# A minibinder against a HicB family antitoxin

The binder covers a largely helical surface of a bacterial HicB family antitoxin, from a type II toxin-antitoxin system. Glutamates and aspartates lie among small alanines here, with loop and strand residues alongside.

Target sequence: MARSQLQFAYPMQVTEDDAGRLLARFPDFPEALTDAPDLETLLEEATDCLDEAVAARIAEGMPLPQPAQTVKGRVHRITLPAQTAAKAALYAALQDSGLTKSGLARRLGCDEKEVRRMLDPRHATRLPRIEAALDALGKRLVVHTEDVA

Starting 92-residue minibinder: MSEEEQMARAQILFALFALERLTRGYGFKVEVKSDGKIIYKTRKGVLGEYKNGELLSFNKKISPSIKRVMDKAAKLATKIENPAELIKKHFQ

Predicted complex (target, then binder):
Amino acid sequence: MARSQLQFAYPMQVTEDDAGRLLARFPDFPEALTDAPDLETLLEEATDCLDEAVAARIAEGMPLPQPAQTVKGRVHRITLPAQTAAKAALYAALQDSGLTKSGLARRLGCDEKEVRRMLDPRHATRLPRIEAALDALGKRLVVHTEDVA
Amino acid sequence: MSEEEQMARAQILFALFALERLTRGYGFKVEVKSDGKIIYKTRKGVLGEYKNGELLSFNKKISPSIKRVMDKAAKLATKIENPAELIKKHFQ
Repeated sequence: MARSQLQFAYPMQVTEDDAGRLLARFPDFPEALTDAPDLETLLEEATDCLDEAVAARIAEGMPLPQPAQTVKGRVHRITLPAQTAAKAALYAALQDSGLTKSGLARRLGCDEKEVRRMLDPRHATRLPRIEAALDALGKRLVVHTEDVA
Repeated sequence: MSEEEQMARAQILFALFALERLTRGYGFKVEVKSDGKIIYKTRKGVLGEYKNGELLSFNKKISPSIKRVMDKAAKLATKIENPAELIKKHFQ
């Protein structure tokens, strides 16, 4: 079903203040603000900013939005770090399933604390563990690459 | 919990995760005192102290980015019911 697929590249709007600093906003994550003296620095900071916003939403049990399609102005698309994207995919799959964290833990033969760590982008989790959890939810992790502009 | 409080909690966590990243290598910690004072610090010393969202003192040598994020985190903490619990859960 096409609706259950999340893409983890979000638009970032860039504006410039009176002092020449660049300000970044994410329409999909209004909590995620960052600034930098130039675009190169801003783009480096943007990935961490988005990662932190996703981690905070997962920690609070909030839904992860689909990336906005049409965003006006000066826009860059920012891709989540791979581990965060995999954990966000697992989080979304769990929400779609209607299972609790304890329910998933039972399917995996682990305790709920371990499931909480698997969902937390701030903890490292081996990729096979994430894949096994997705499999228990009837999902397959598919990875693509794209050219860097 | 209301949607508004949930968003405020997420905004606080975003700010604190950002402070942790911006101070990477120095051991970021947050201390919440019984009188409501919130102290942001690293192994190199106190970054800033706040009470009721108001700045009490800060290290003038920190970057403006760290100062802005600390100010925001302290103000947001006044908008939720139990900021100490949230902070201790993630930064103790």

Nothing was measured: all structures and effects on binding are a model's predictions. Each round mutates the working design, the best so far, and is compared with it.

## Helix 1 against the target's helical face

Round 1. Binder Phe14 rests on target Ala32, Cys49, Glu52 and Ala53, and binder Phe17 on target Glu52, Ala55, Ala56 and Arg122. True or false: F14K+F17A would outperform the working design in predicted binding?

Result: False; it is predicted to fall far short. No reliable bound arrangement emerges. Lost aromatic packing is a likely cause, though the mutations cannot be separated.

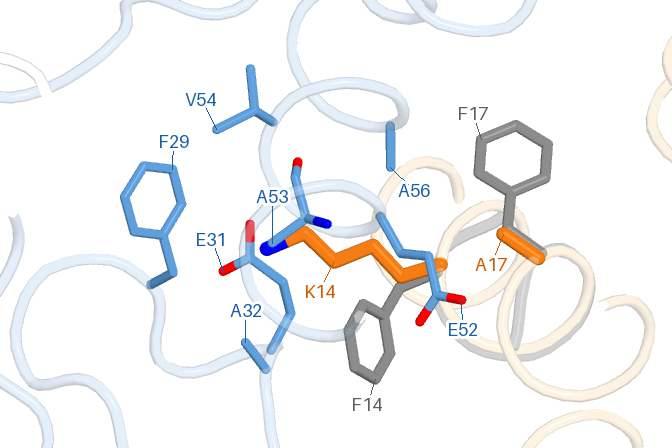
F14K+F17A laid onto the earlier pose, with old side chains gray, new ones orange and target residues, including Ala32, Glu52 and Ala56, blue. The close-ups each come from a single predicted structure, whose polar contacts are dashed; only those that persist from model to model count as bonds in the text.

Round 2. F17Y adds a hydroxyl to the binder ring covering target Ala55 and Ala56. Is it predicted to be affinity-enhancing, affinity-reducing or neutral?

Result: About neutral in the model, so Phe17 stays. Tyrosine keeps the same partners, suggesting that either ring fits, although binder Arg21 loses its salt bridge to target Asp48.

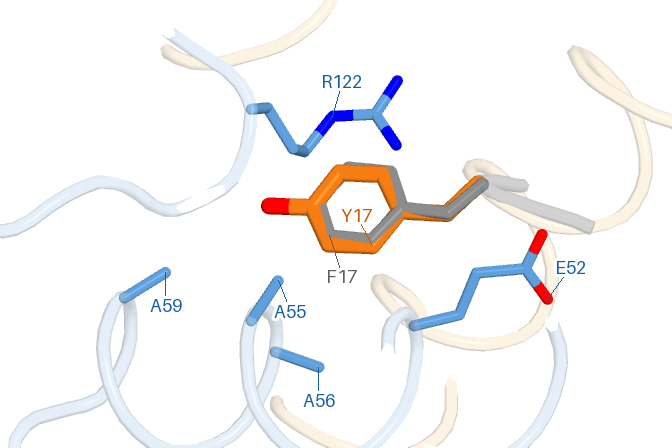
F17Y beside target Glu52, Ala55, Ala56 and Arg122.

Round 3. Binder Arg9 lies against target Glu60 and forms a salt bridge with it. Might R9Y be expected to bind more poorly?

Result: Yes, far poorer binding is expected. The binder cannot be placed with confidence, plausibly because tyrosine has no charge to offer the glutamate.

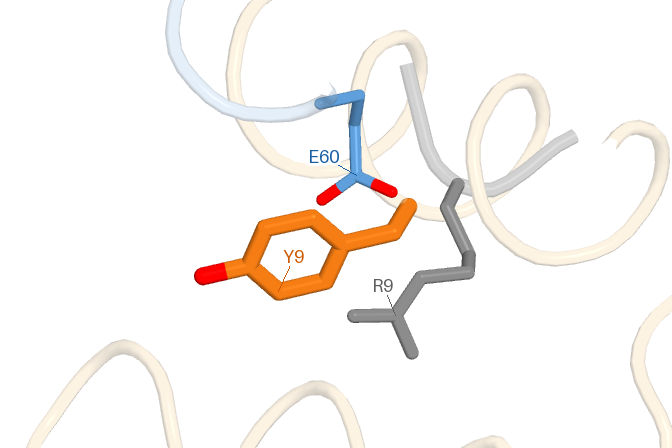
R9Y laid onto the earlier pose, beside target Glu60.

## Helix 2 and the acidic patch

Round 4. Binder Val69, on helix 2, has no stable contact with the target. True or false: V69Y would improve predicted binding?

Result: True, it should bind better, and V69Y enters the working design. Tyr69 grazes target Leu33 and Thr34, so its greater reach may extend the interface.

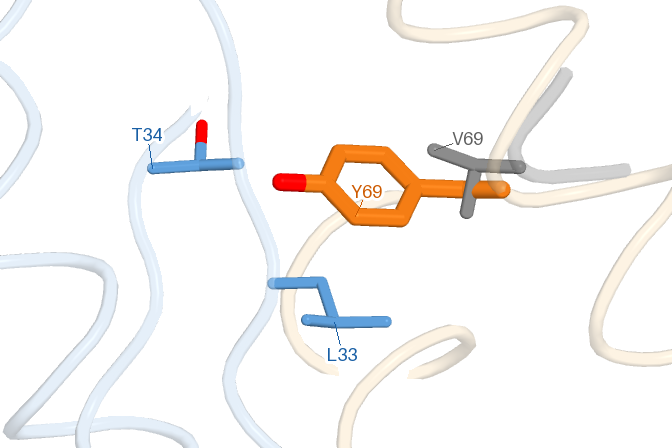
V69Y beside target Leu33 and Thr34.

Round 5. R21G removes the binder arginine that forms salt bridges with target Asp48 and Glu52. Does predicted affinity rise, fall or hold?

Result: Predicted affinity falls. Gly21 makes no lasting contact, probably leaving these acids without a countercharge. Glycine may also loosen the helix.

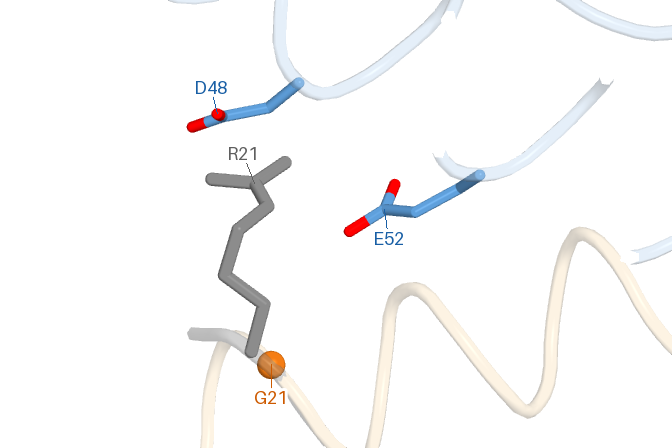
R21G beside target Asp48 and Glu52.

## Around target Ala56

Round 6. Binder Phe17 covers target alanines between Glu52 and Arg122. Might F17R be expected to bind more poorly?

Result: Yes, much weaker binding is predicted, with no dependable pose. A charged group probably suits the alanines badly and may be repelled by target Arg122.

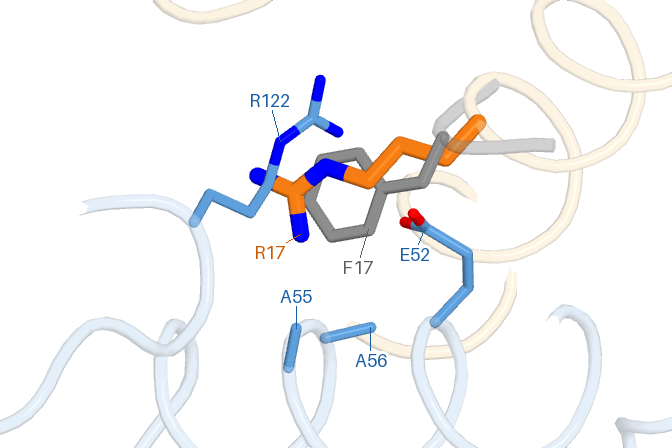
F17R beside target Glu52, Ala55, Ala56 and Arg122.

Round 7. Binder Leu13, a helical turn from Phe17, leans on target Ala56 and Glu60. True or false: L13M+F17L would beat the working design?

Result: False; it is predicted to bind far worse. Met13 keeps target Ala56 but loses Glu60, Leu17 retains the ring's partners, and binder Glu20 loses its salt bridge to target Arg122. Nonpolar character alone seems insufficient, though either mutation could be responsible.

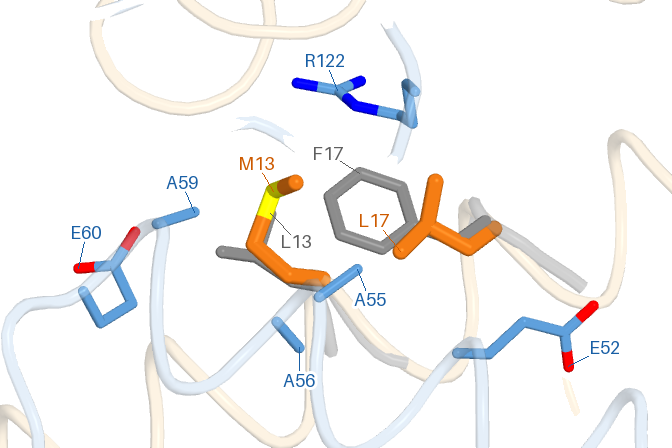
L13M+F17L beside target Glu52, Ala56, Glu60 and Arg122.

Round 8. L13Y puts a ring where the binder's leucine meets target Ala56 and Glu60. Is the expected effect affinity-enhancing, affinity-reducing or neutral?

Result: Strongly affinity-reducing, by prediction. Tyr13 keeps both partners and adds target Ala59, so the contacts do not explain the drop. The site may prefer leucine's shape.

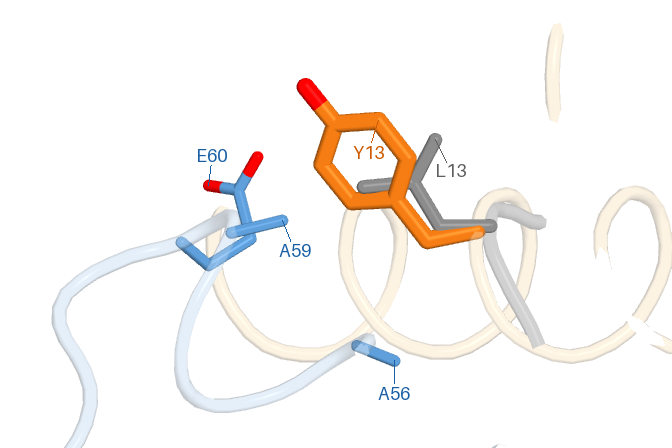
L13Y beside target Ala56, Ala59 and Glu60.

## Around target Leu33 and Glu60

Round 9. Binder Tyr69 brushes target Leu33 and Thr34. Might Y69S be expected to weaken binding?

Result: Yes, a large loss is expected, and the bound arrangement becomes uncertain. Such light contacts hardly explain that much, so the ring may also support the binder's own structure.

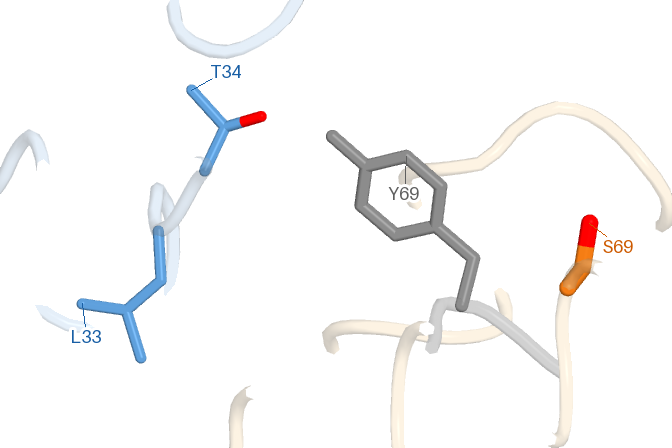
Y69S beside target Leu33 and Thr34.

Round 10. Binder Gln6 hydrogen-bonds to the backbone of target Glu60 and rests on Met62, while binder Lys72 has no consistent target partner. True or false: Q6R+K72I would outperform the working design?

Result: True, better binding is predicted, and both mutations are carried forward. Arg6 keeps the glutamine's contacts and adds a salt bridge to target Glu60, while Ile72 just reaches target Leu33. The charge pair may help, but neither mutation is tested alone.

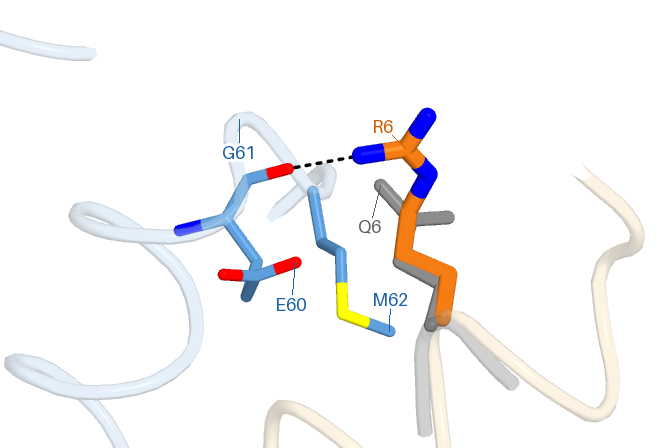
Q6R beside target Glu60, Gly61 and Met62.

## Along helix 1

Round 11. F17K places lysine where the binder's ring meets target Glu52, Ala55, Ala56 and Arg122. Is predicted affinity enhanced, reduced or unchanged?

Result: Predicted affinity is greatly reduced. Lys17 only skims target Glu52, and the binder shifts. Its Arg24 gains a salt bridge to target Glu45, but its Arg6, Met7 and Arg9 lose packing contacts. As with arginine, charge appears a poor substitute for the ring.

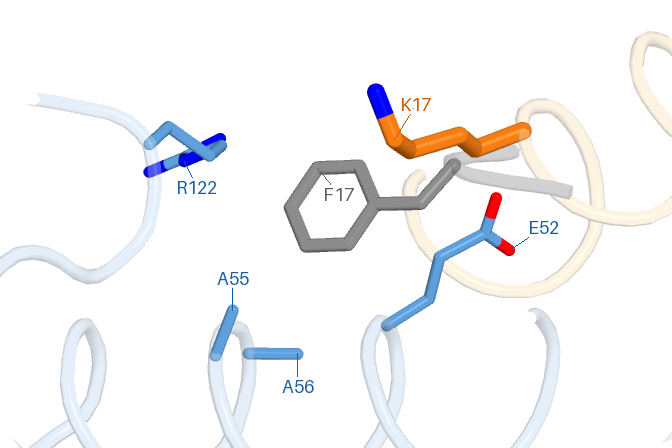
F17K beside target Glu52, Ala55, Ala56 and Arg122.

Round 12. Binder Arg9 pairs with target Glu60. Might R9D be expected to bind more poorly?

Result: Yes, it should bind far more poorly. Asp9 sets a negative charge beside target Glu60, which also loses its salt bridge to binder Arg6. Together with R9Y, this suggests that the position needs positive charge.

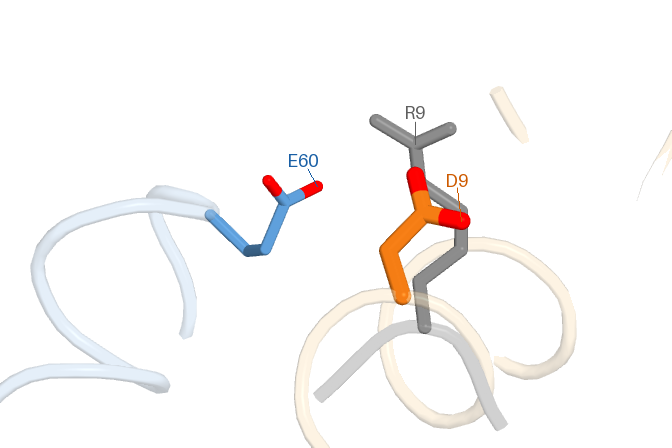
R9D beside target Glu60.

## The target's loop and helix, from Glu31 to Ala59

Round 13. Binder Phe14 now nestles between target loop residues Glu31, Ala32 and Leu33 and helix residues Cys49, Glu52 and Ala53. Binder His90 grazes target Ala59. True or false: F14N+H90W would improve predicted binding?

Result: False; predicted binding is far worse. Asn14 hydrogen-bonds to the backbone of target Glu31 and Ala53 but packs only against Glu52, and Trp90 rests on target Ala59. Binder Ser65 and Tyr69 lose their hydrogen bonds to the target. Lost ring packing may be the cause, though H90W could contribute.

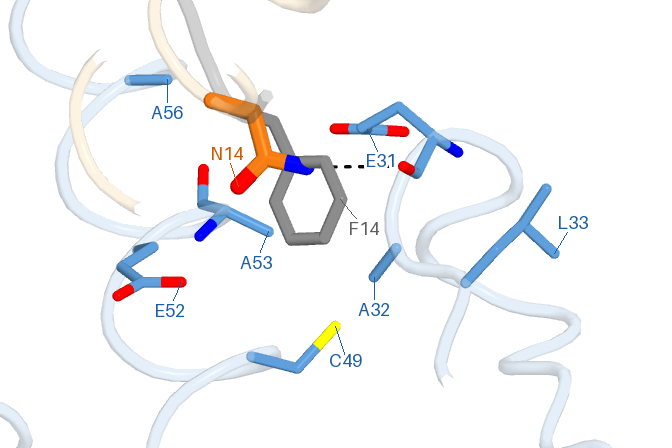
F14N among target Glu31, Ala32, Cys49, Glu52 and Ala53.

Round 14. F14M puts a flexible nonpolar chain in place of that same binder ring. Is it predicted to be affinity-enhancing, affinity-reducing or neutral?

Result: Affinity-reducing, in the model. Met14 keeps target Ala32, Cys49, Glu52 and Ala53 but loses Glu31 and Leu33. It probably fills the site less fully than a ring.

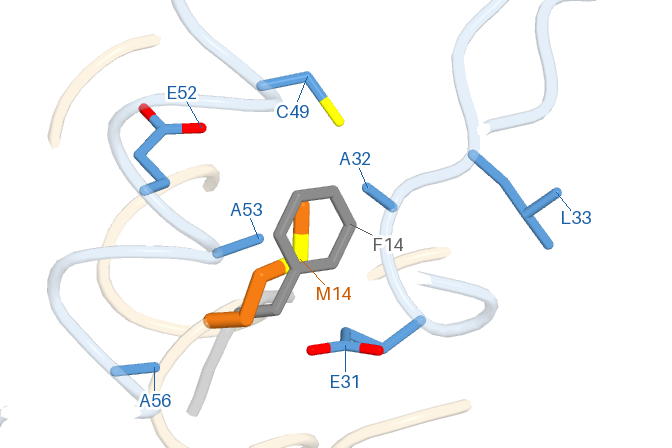
F14M among target Glu31, Leu33, Cys49 and Ala53.

Round 15. Binder Gln11 hydrogen-bonds to the backbone of target Glu31, a residue that binder Phe14 also touches. Might Q11H+F14R be expected to bind more poorly?

Result: Yes, poorer binding is expected. His11 touches Glu31 without the hydrogen bond. Arg14 bonds to that backbone, keeps most of the ring's partners and forms a salt bridge with target Glu52, but binder Arg21 stops packing there. The cost of burying a charge may outweigh the gains, though Q11H clouds the comparison.

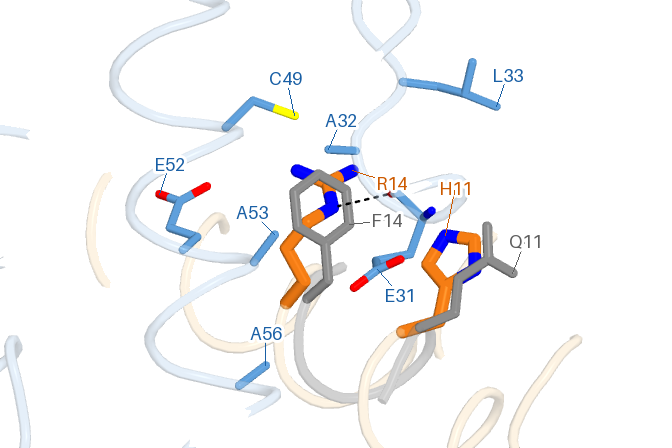
Q11H+F14R among target Glu31, Ala32, Cys49 and Glu52.

## The edges of the interface

Round 16. Binder Glu20 forms a salt bridge with target Arg122, and binder His90 lightly meets target Ala59. True or false: E20A+H90Y would outperform the working design?

Result: False; it is predicted to underperform. Tyr90 settles against target Ala59, Ala20 has no steady partner, and binder Arg6 loses its salt bridge. The added packing may not repay the lost charge pairs, but neither mutation is isolated.

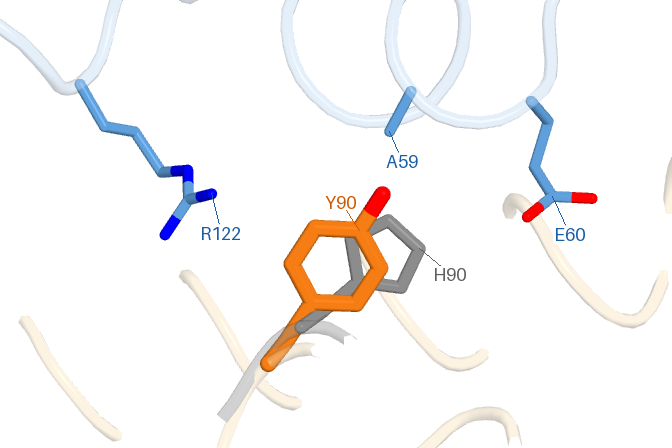
H90Y with target Ala59, Glu60 and Arg122.

Round 17. Binder Tyr69 now hydrogen-bonds to the backbone of target Leu33. Should Y69T enhance, reduce or preserve predicted affinity?

Result: It sharply reduces predicted affinity. Thr69 makes no lasting contact, and binder Arg6, Met7 and Arg21 lose interactions too. Like serine, threonine seems too short to stand in for tyrosine.

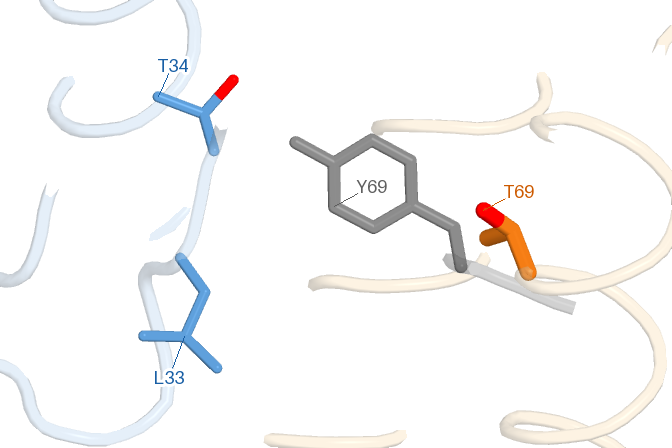
Y69T beside target Leu33 and Thr34.

## The whole interface

The best design is Q6R+V69Y+K72I, predicted to bind far better than the start, with a confidently modelled interface.

Final sequence: MSEEERMARAQILFALFALERLTRGYGFKVEVKSDGKIIYKTRKGVLGEYKNGELLSFNKKISPSIKRYMDIAAKLATKIENPAELIKKHFQ

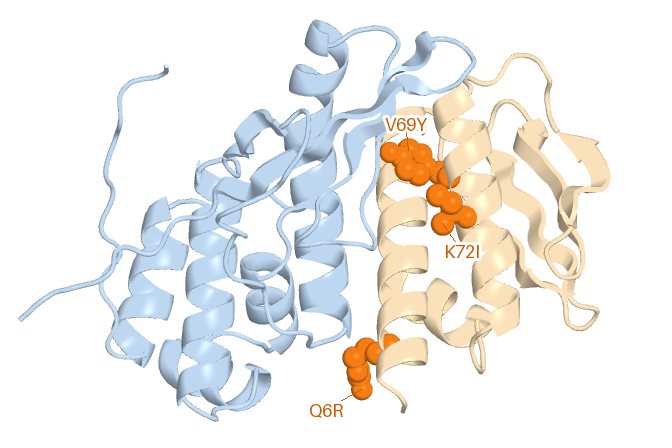
The final complex, with the target pale blue, the binder pale orange and side chains that differ from the start as orange spheres.

The predictions favor a nonpolar strip on binder helix 1: phenylalanine at 14 between the target's loop and helix, phenylalanine or tyrosine at 17 over target Ala55 and Ala56, and leucine at 13. Around it they favor complementary charges, with binder Arg9 and probably Arg6 facing target Glu60, binder Arg21 facing target Glu45, Asp48 and Glu52, and probably binder Glu20 facing target Arg122. On helix 2, they favor tyrosine at 69 reaching the backbone of target Leu33.

The changes to avoid, by these predictions, are positive charge at binder position 17, loss of arginine at 9 or 21, tyrosine at 13, loss of the ring at 14, and short polar side chains at 69.